Designing a Minibinder for an OmpR/PhoB-Type Domain

The target, an OmpR/PhoB-type domain-containing protein from Bacillota: MRSGPFRLSSAERRLWKDGAEIVLTPTEWTLVKLLIEREGEGLSRDDILDAVWGRHYVGDLKIVDVNIRRIRQKLERNPSDPRHIETLWGYGYRWKRSDEQ

The starting design, an 86-residue minibinder: MSLEEIRRKLDELLEELMEKAKDNPEIYKLAEEFREALRAGASLDELWSKVDYLGYAVALYGSKDERRIMALIWKVFIDIYEEEEQ

Folding the sequences together gives this model.
Amino acid sequence: MRSGPFRLSSAERRLWKDGAEIVLTPTEWTLVKLLIEREGEGLSRDDILDAVWGRHYVGDLKIVDVNIRRIRQKLERNPSDPRHIETLWGYGYRWKRSDEQ
Amino acid sequence: MSLEEIRRKLDELLEELMEKAKDNPEIYKLAEEFREALRAGASLDELWSKVDYLGYAVALYGSKDERRIMALIWKVFIDIYEEEEQ
């Protein structure tokens, strides 16, 4: 699966940016896969929680925000000005379309 | 909360998780490895990796009690994140 400079392998559970591997934990990889496969679609924190942690998860929804922060630190050139993972304030997150990056 | 207090609280929660996971060897092993990393003075970045791997296993195989404890372990990390925002 590809999105702009990114290539993602479900079989290996790995991610590359411009040919260089970005090492992700299992949760981080699952979250990135969700965002990329729904590129351009705004996903609520609840949607992300259900998809990544499952409907049986008991805990604070902020786990989504914490993991997005960790992912941005790994794949954004400037995590404070992200070009790939957009915050939809009051709602959730979106993987920006490749032509918007 | 100081790093020492964080490590002590995580150790207590992981001990409780291991007690509940005696019949769940994957969760037990990951929790034990997490505690070993704590004793070795692992960095916060390494501890973030440990919590993710453990949380993934609990989400897949965990009992109700194990999931409750795991949420408390995640709360420690959420609180760290919130302190960094201030």

The site is mostly helical. On the target it takes in the helix that begins at Pro26, just after Thr25, the helix running from Lys62 through Ile63, Val66, Arg69 and Arg70, a loop holding His56 to Asp60, and Arg13 on a strand. The binder faces this surface with its third and fourth helices. Every structure and every statement about binding here comes from computational prediction, not from measurement.

Each step makes one or more mutations in the parent sequence, meaning the best design so far, and is judged against that parent.

Step 1. Problem: What happens with arginine in place of Asp52, in the binder's third helix? Solution: The mutation is predicted to impair binding severely and is discarded. Asp52 sits against the target's Thr25 and Thr27, hydrogen bonding to both, including the Thr27 backbone. Arginine would remove a like-charge pairing with the target's nearby Glu28, yet the variant finds no reliable placement. A long, positive side chain probably cannot stand in for a compact hydrogen-bond acceptor here.

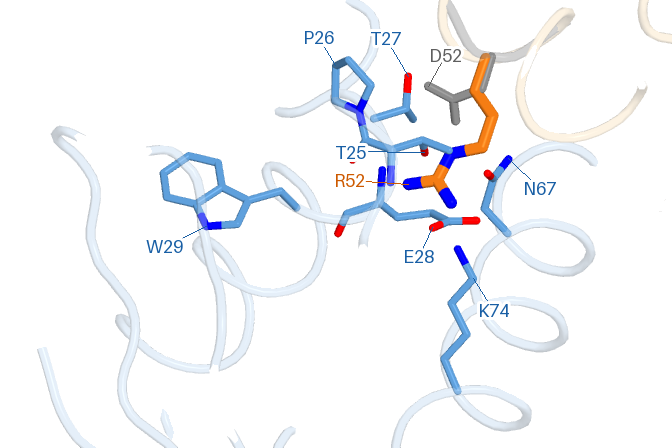
Arginine in place of Asp52, laid onto the parent's pose near target Thr25, Thr27 and Glu28, with the old side chain gray, the new one orange and target residues blue. Throughout, dashed lines are the polar contacts of just the one model drawn; the description keeps to bonds found in a majority of the models.

Step 2. Problem: How does the binder fare with glutamine in place of its Tyr53? Solution: Binding is predicted to be impaired, so tyrosine stays. Its ring rests on the target's Pro26, whereas the glutamine variant cannot be docked with confidence. Aromatic rings stack well on proline, and a flexible amide presumably offers no comparable surface.

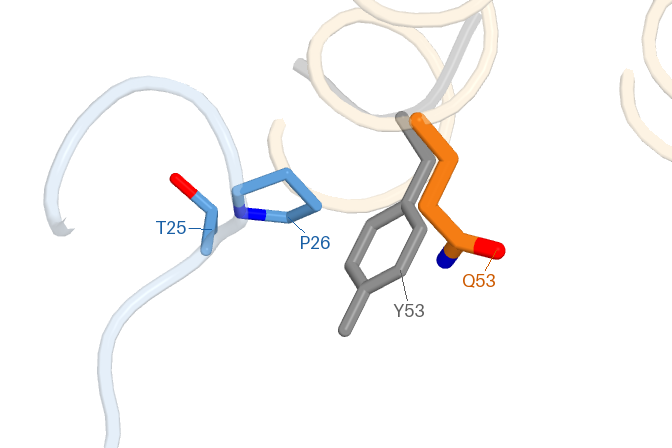
Glutamine in place of Tyr53, with target Thr25 and Pro26.

Step 3. Problem: What follows from glutamine in place of Glu84, near the end of the binder's fourth helix? Solution: Predicted binding is essentially unchanged, and the parent sequence stands. Either side chain only grazes the target's Arg69, so the negative charge seems to contribute little. Elsewhere, the binder's Ala71 slips off the target's Val58 at no evident cost.

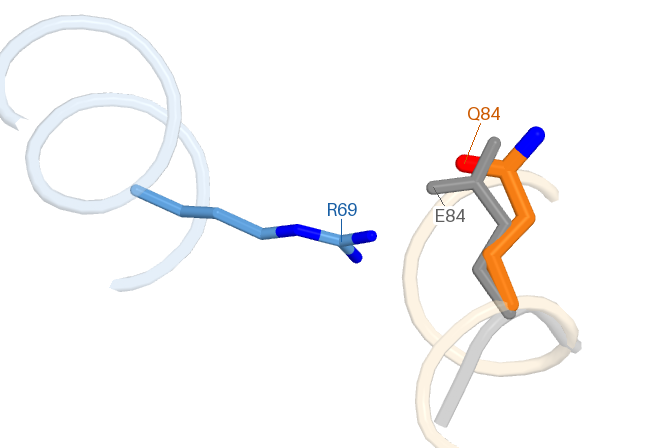
Glutamine in place of Glu84, with target Arg69.

Step 4. Problem: What about leucine in place of Ala71 together with lysine in place of Glu84, both in the binder's fourth helix? Solution: The pair is predicted to impair binding and is dropped. In the parent, Ala71 lies against the target's Val58 and Glu84 skims its Arg69; the variant's placement is uncertain. Leucine may crowd the target's loop, or lysine may repel the arginine, but this step cannot separate the two.

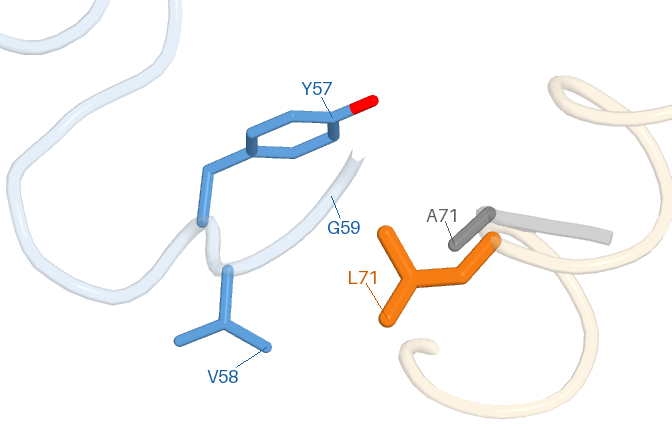
Leucine in place of Ala71, with target Tyr57, Val58 and Gly59.

Step 5. Problem: Suppose the binder has proline in place of Lys64 and glycine in place of Ala71. What then? Solution: Together they are predicted to improve binding, and both enter the parent sequence. Position 64 makes no lasting contact with the target before or after. Gly71 only brushes the target's Val58 and Gly59, where alanine pressed on Val58. Glycine may let the loop approach, and proline may settle the start of the fourth helix, but neither can be credited alone.

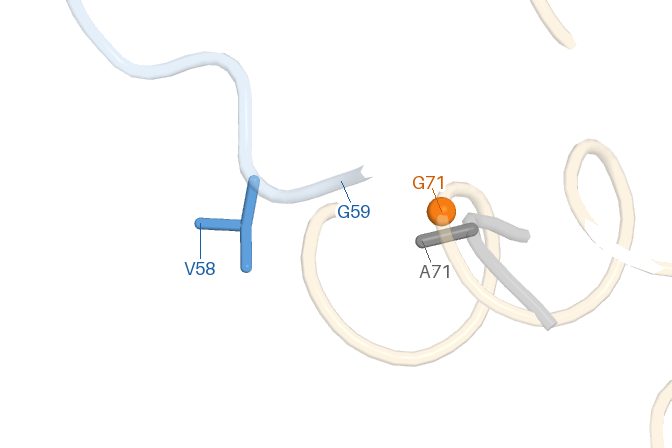
Glycine in place of Ala71, with target Val58 and Gly59.

Step 6. Problem: What is the effect of valine in place of Ile78, midway along the binder's fourth helix? Solution: This is predicted to impair binding, and isoleucine remains. Ile78 nestles against the target's Asp60, Lys62, Ile63 and Val66. Valine, one carbon smaller, keeps the others but loses Asp60, which suggests that it fills this patch less completely.

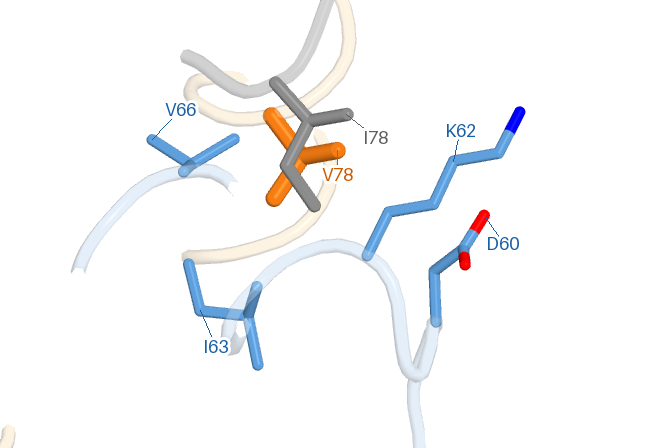
Valine in place of Ile78, with target Asp60, Lys62, Ile63 and Val66.

Step 7. Problem: How does the binder respond to arginine in place of Tyr56 and isoleucine in place of Tyr81? Solution: A large impairment of binding is predicted, and neither is kept. Tyr56 hydrogen bonds to the target's Arg13 and leans on its Pro26, while Tyr81 covers its Val66 and Arg69. With both rings gone, no convincing complex emerges. The new arginine could also repel Arg13, though either mutation might be responsible.

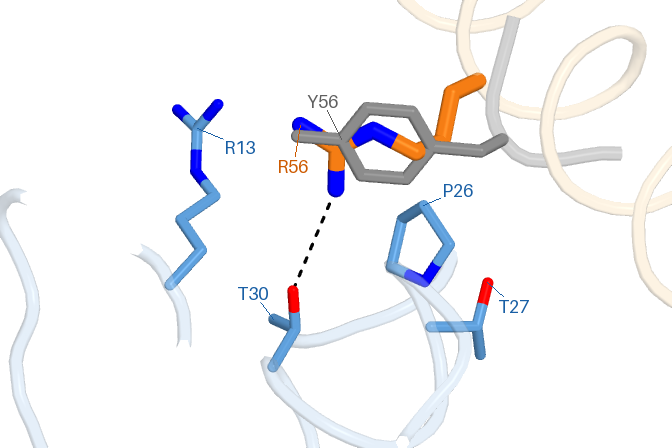
Arginine in place of Tyr56, with target Arg13, Pro26, Thr27 and Thr30.

Step 8. Problem: What does phenylalanine in place of the binder's Tyr56 do? Solution: It leaves predicted binding about level, and the parent sequence keeps tyrosine. Without the hydroxyl, the hydrogen bond to the target's Arg13 disappears, but the ring still lies on Pro26. The binder's Ile78 also loses touch with the target's Val66. The hydroxyl at position 56 thus appears dispensable.

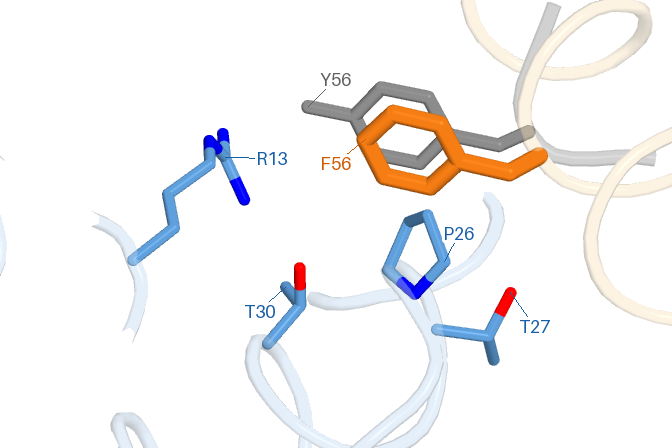
Phenylalanine in place of Tyr56, with target Arg13, Pro26, Thr27 and Thr30.

Step 9. Problem: What comes of lysine in place of Ala59, in the binder's third helix? Solution: Lysine is predicted to improve binding and is carried forward. Alanine scarcely reaches the target's Trp53, whereas lysine hydrogen bonds to the backbone of the target's Val52. A carbonyl near a helix end is a natural partner for its amino group, which may explain the gain. Meanwhile, the salt bridge to the target's Lys62 passes from the binder's Glu82 to its Asp79.

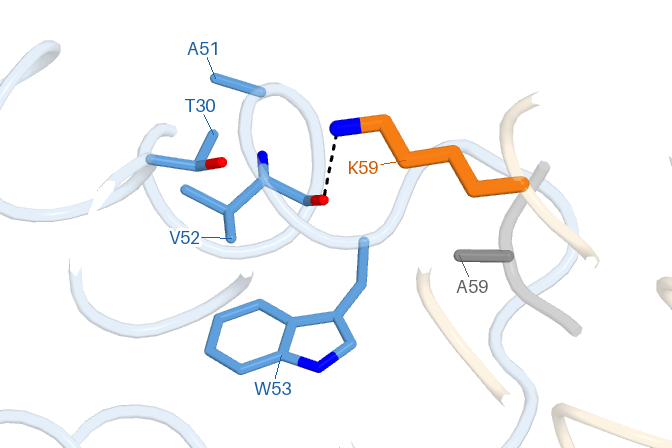
Lysine in place of Ala59, with target Thr30, Ala51, Val52 and Trp53.

Step 10. Problem: Does glutamate in place of the binder's Asp45 make a difference? Solution: The mutation is predicted to improve binding and joins the parent sequence. Both acids form a salt bridge with the target's Arg70, so the contacts alone do not explain the result. Glutamate's extra methylene may allow a more comfortable reach, and glutamate also generally suits a helix better than aspartate.

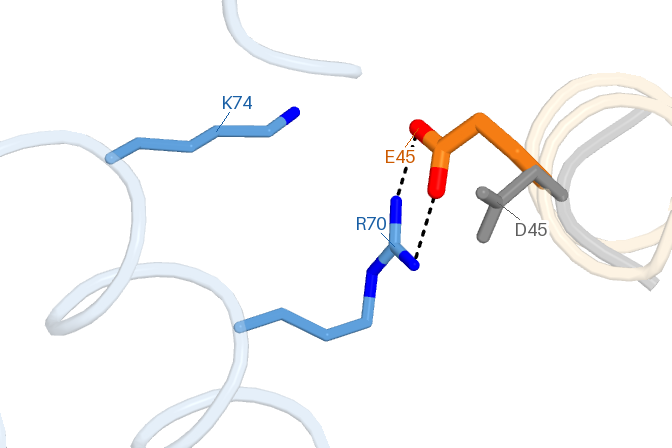
Glutamate in place of Asp45, with target Arg70 and Lys74.

Step 11. Problem: What happens with isoleucine in place of Lys75 and leucine in place of Glu82, along the binder's fourth helix? Solution: Binding is predicted to improve, and both are adopted. Lys75 has no persistent partner, but Ile75 settles on the target's Gly59. Glu82, which in this parent again pairs with the target's Lys62, gives way to a leucine lightly touching Lys62, Val66 and Arg69. The binder's Lys59 now rests on the target's Trp53, while its Tyr56, Arg67 and Leu72 stop packing against the target's Arg13, His56 and Val58, respectively. New nonpolar contact may outweigh the losses, but each mutation's share is unknown.

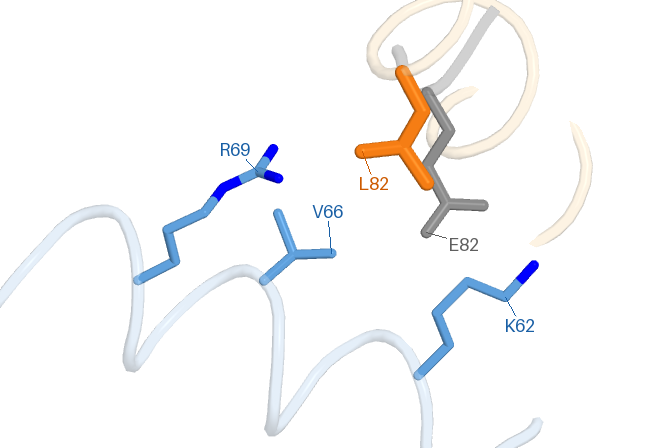
Leucine in place of Glu82, with target Lys62, Val66 and Arg69.

Step 12. Problem: How does the binder fare with valine in place of Ile69 and asparagine in place of Trp74? Solution: Little change in binding is predicted, so the parent sequence stands. The binder's position 69 has no regular target contact either way. Asn74 touches the target's Ile63, as tryptophan does, and adds a hydrogen bond to its Tyr57; the binder's Tyr56 also packs against the target's Arg13 again. These gains may offset the loss of the large ring.

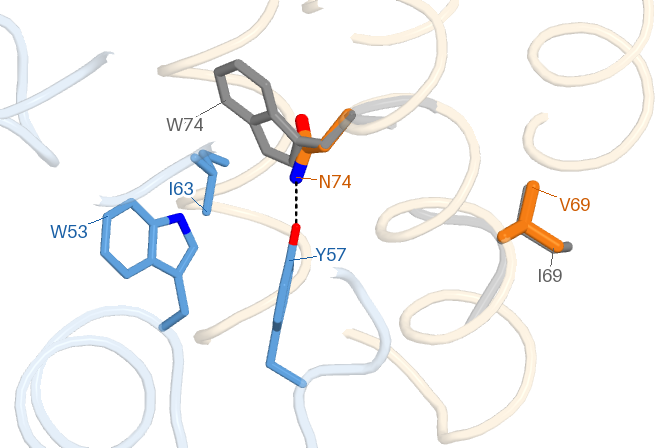
Asparagine in place of Trp74 and valine in place of Ile69, with target Trp53, Tyr57 and Ile63.

Step 13. Problem: What does valine in place of the binder's Ile78 do in the present parent sequence? Solution: It is predicted to impair binding sharply and is set aside. Isoleucine here contacts the target's Lys62 and Ile63, but valine reaches only Lys62. The binder's Leu82 moves onto Lys62 as well, apparently without compensating. As in step 6, the shorter side chain loses a contact, and the penalty may be greater now because that contact is the hydrophobic Ile63.

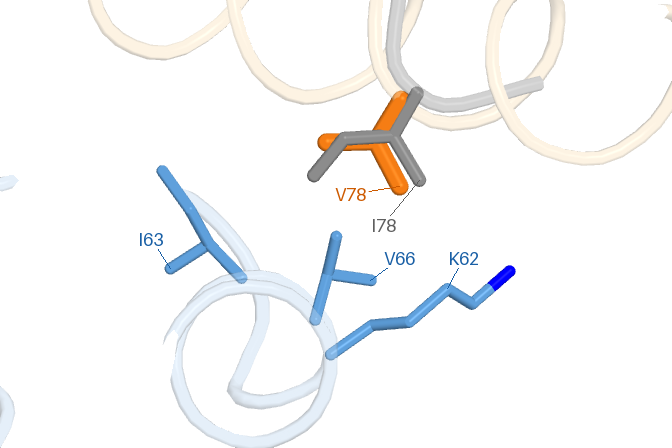
Valine in place of Ile78, with target Lys62, Ile63 and Val66.

Step 14. Problem: What follows from lysine in place of Tyr53 and glutamine in place of Arg68 in the binder? Solution: The combination is predicted to impair binding and is not retained. The binder docks differently: Lys53 holds no stable contact, whereas tyrosine covers the target's Pro26. Position 68, formerly just grazing the target's Val58, now hydrogen bonds to its Ser80, outside the original site. Losing the ring is a plausible cause, given step 2, but is not isolated here.

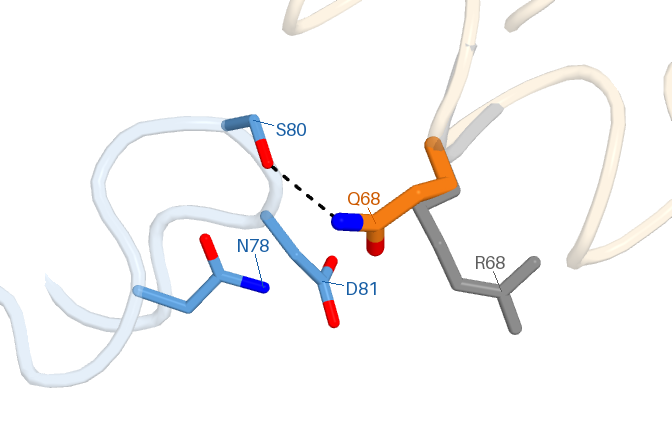
Glutamine in place of Arg68, with the parent laid onto the new pose near target Asn78, Ser80 and Asp81.

Step 15. Problem: What is the effect of leucine in place of the binder's Tyr81? Solution: A severe impairment of binding is predicted, and tyrosine stays. In this parent, Tyr81 lies on the target's Val66 and hydrogen bonds to its Arg70. Leucine can supply neither a flat ring nor a hydroxyl, and it ends up against the target's Lys62 in an altered binding arrangement. Tyrosine probably helps fix the binder's orientation.

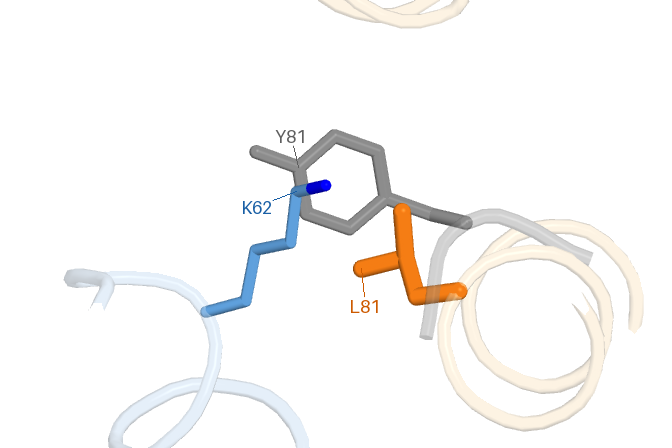
Leucine in place of Tyr81, with the parent laid onto the new pose near target Lys62.

Step 16. Problem: What about asparagine in place of the binder's Asp52? Solution: This is predicted to impair binding greatly, so aspartate remains. The parent's hydrogen bonds to the target's Thr25 and Thr27 give way to a complex with no dependable geometry. Since asparagine is almost the same size, the carboxylate itself seems to matter: it is a strong acceptor, well suited to threonine hydroxyls and the exposed backbone amides at the start of a helix.

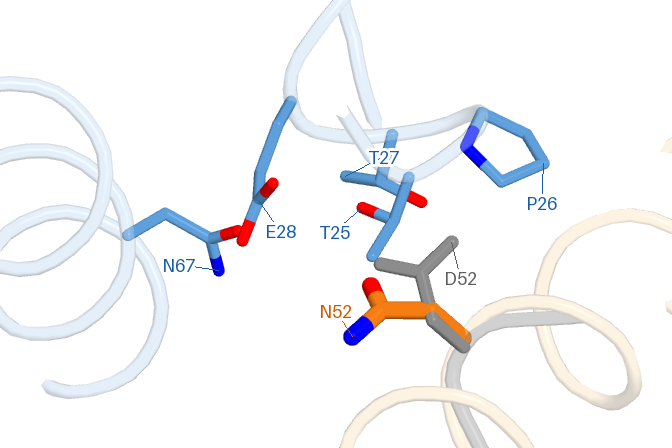
Asparagine in place of Asp52, laid onto the parent's pose near target Thr25, Thr27 and Glu28.

Step 17. Problem: How does the binder respond to phenylalanine in place of Asp52 with lysine in place of Arg68? Solution: Predicted binding is heavily impaired, and both mutations are discarded. No trustworthy placement is found. Arg68 has only a glancing contact with the target's Val58, whereas Asp52 makes hydrogen bonds to the target's threonines that phenylalanine cannot. Steps 1 and 16 make position 52 the likelier cause, though the lysine is not tested alone.

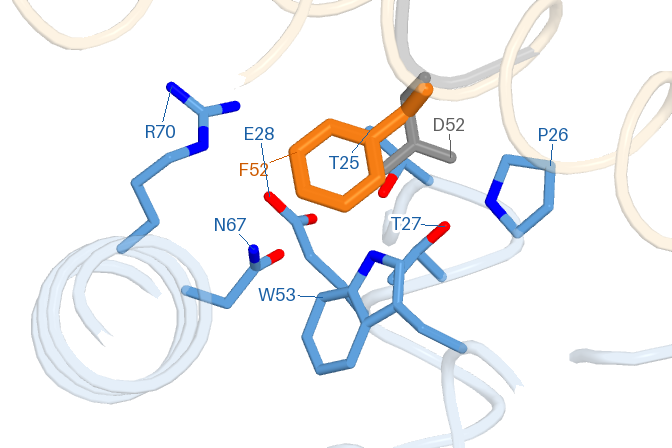
Phenylalanine in place of Asp52, laid onto the parent's pose near target Thr25, Pro26, Thr27 and Glu28.

Step 18. Problem: What comes of asparagine in place of the binder's Glu45? Solution: The mutation is predicted to impair binding drastically, and glutamate is kept. The salt bridge to the target's Arg70 vanishes, and the binder takes up another position, with Asn45 hydrogen bonding to the target's Lys62. Aspartate, of similar length to asparagine, supports the bridge, so the missing charge is the likely explanation.

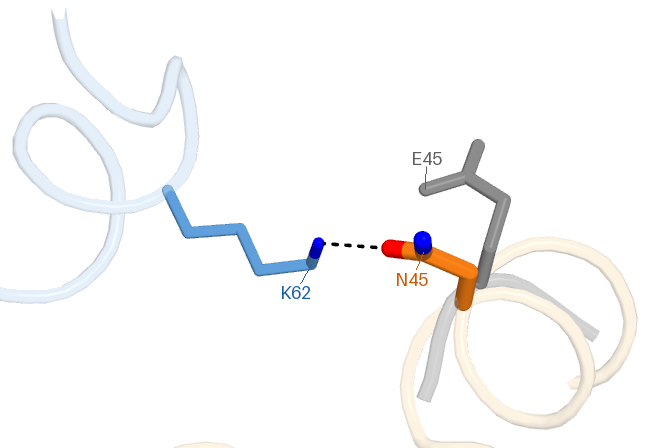
Asparagine in place of Glu45, with the parent laid onto the new pose near target Lys62.

Step 19. Problem: What happens with tryptophan in place of the binder's Tyr53? Solution: Binding is predicted to stay about the same, and the parent sequence is unchanged. Tryptophan rests on the target's Pro26 as tyrosine does. Around it, the binder's Tyr56 trades its hydrogen bond to the target's Arg13 for packing, and its Ile78 shifts from the target's Ile63 to Val66. The binder's Trp74 gains the target's Tyr57, while its Lys59 leaves the target's Trp53. Either aromatic ring appears to serve.

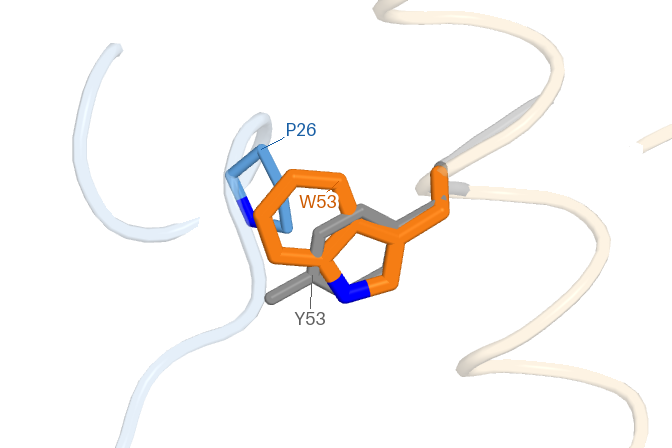
Tryptophan in place of Tyr53, with target Pro26.

The best design overall is the parent sequence produced by step 11, carrying Glu45, Lys59, Pro64, Gly71, Ile75 and Leu82. It is predicted to bind far better than the starting design, with a confidently modelled interface.

Its sequence: MSLEEIRRKLDELLEELMEKAKDNPEIYKLAEEFREALRAGASLEELWSKVDYLGYAVKLYGSPDERRIMGLIWIVFIDIYLEEEQ

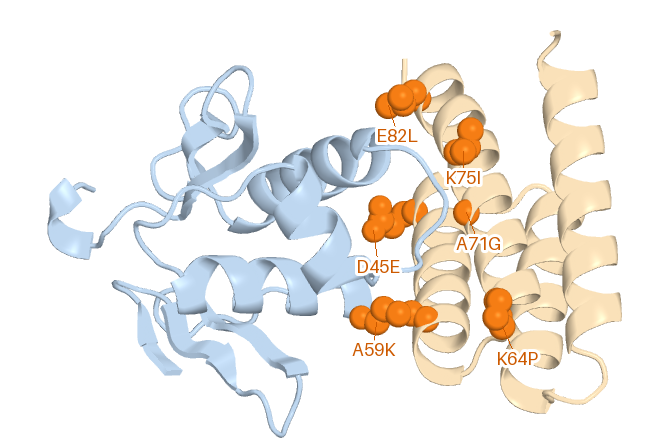
The whole final complex, with the target pale blue, the binder pale orange and the side chains that differ from the start as orange spheres.

What, then, does this target want? On the binder's third helix, the predictions favor aspartate at position 52 against the target's Thr25 and Thr27, and an acid at 45, preferably glutamate, against its Arg70. They favor aromatic rings at 53 and 56 over the target's Pro26, and lysine at 59 reaching its Val52 backbone and Trp53.

On the fourth helix, they favor isoleucine at 78 against the target's Lys62 and Ile63, and tyrosine at 81 against its Val66 and Arg70. Proline at 64 with glycine at 71, and isoleucine at 75 with leucine at 82, are supported only as pairs. The binder's Trp48 on the target's Val66 and Arg70, and its salt bridges from Asp79 to Lys62 and from Glu85 to Arg69, belong to the modelled interface but are never varied. Position 74 appears more tolerant.

The predictions argue against removing the negative charge at binder position 45 or 52, putting a flexible polar side chain at 53, shortening the isoleucine at 78, or exchanging the tyrosine at 81 for an aliphatic residue.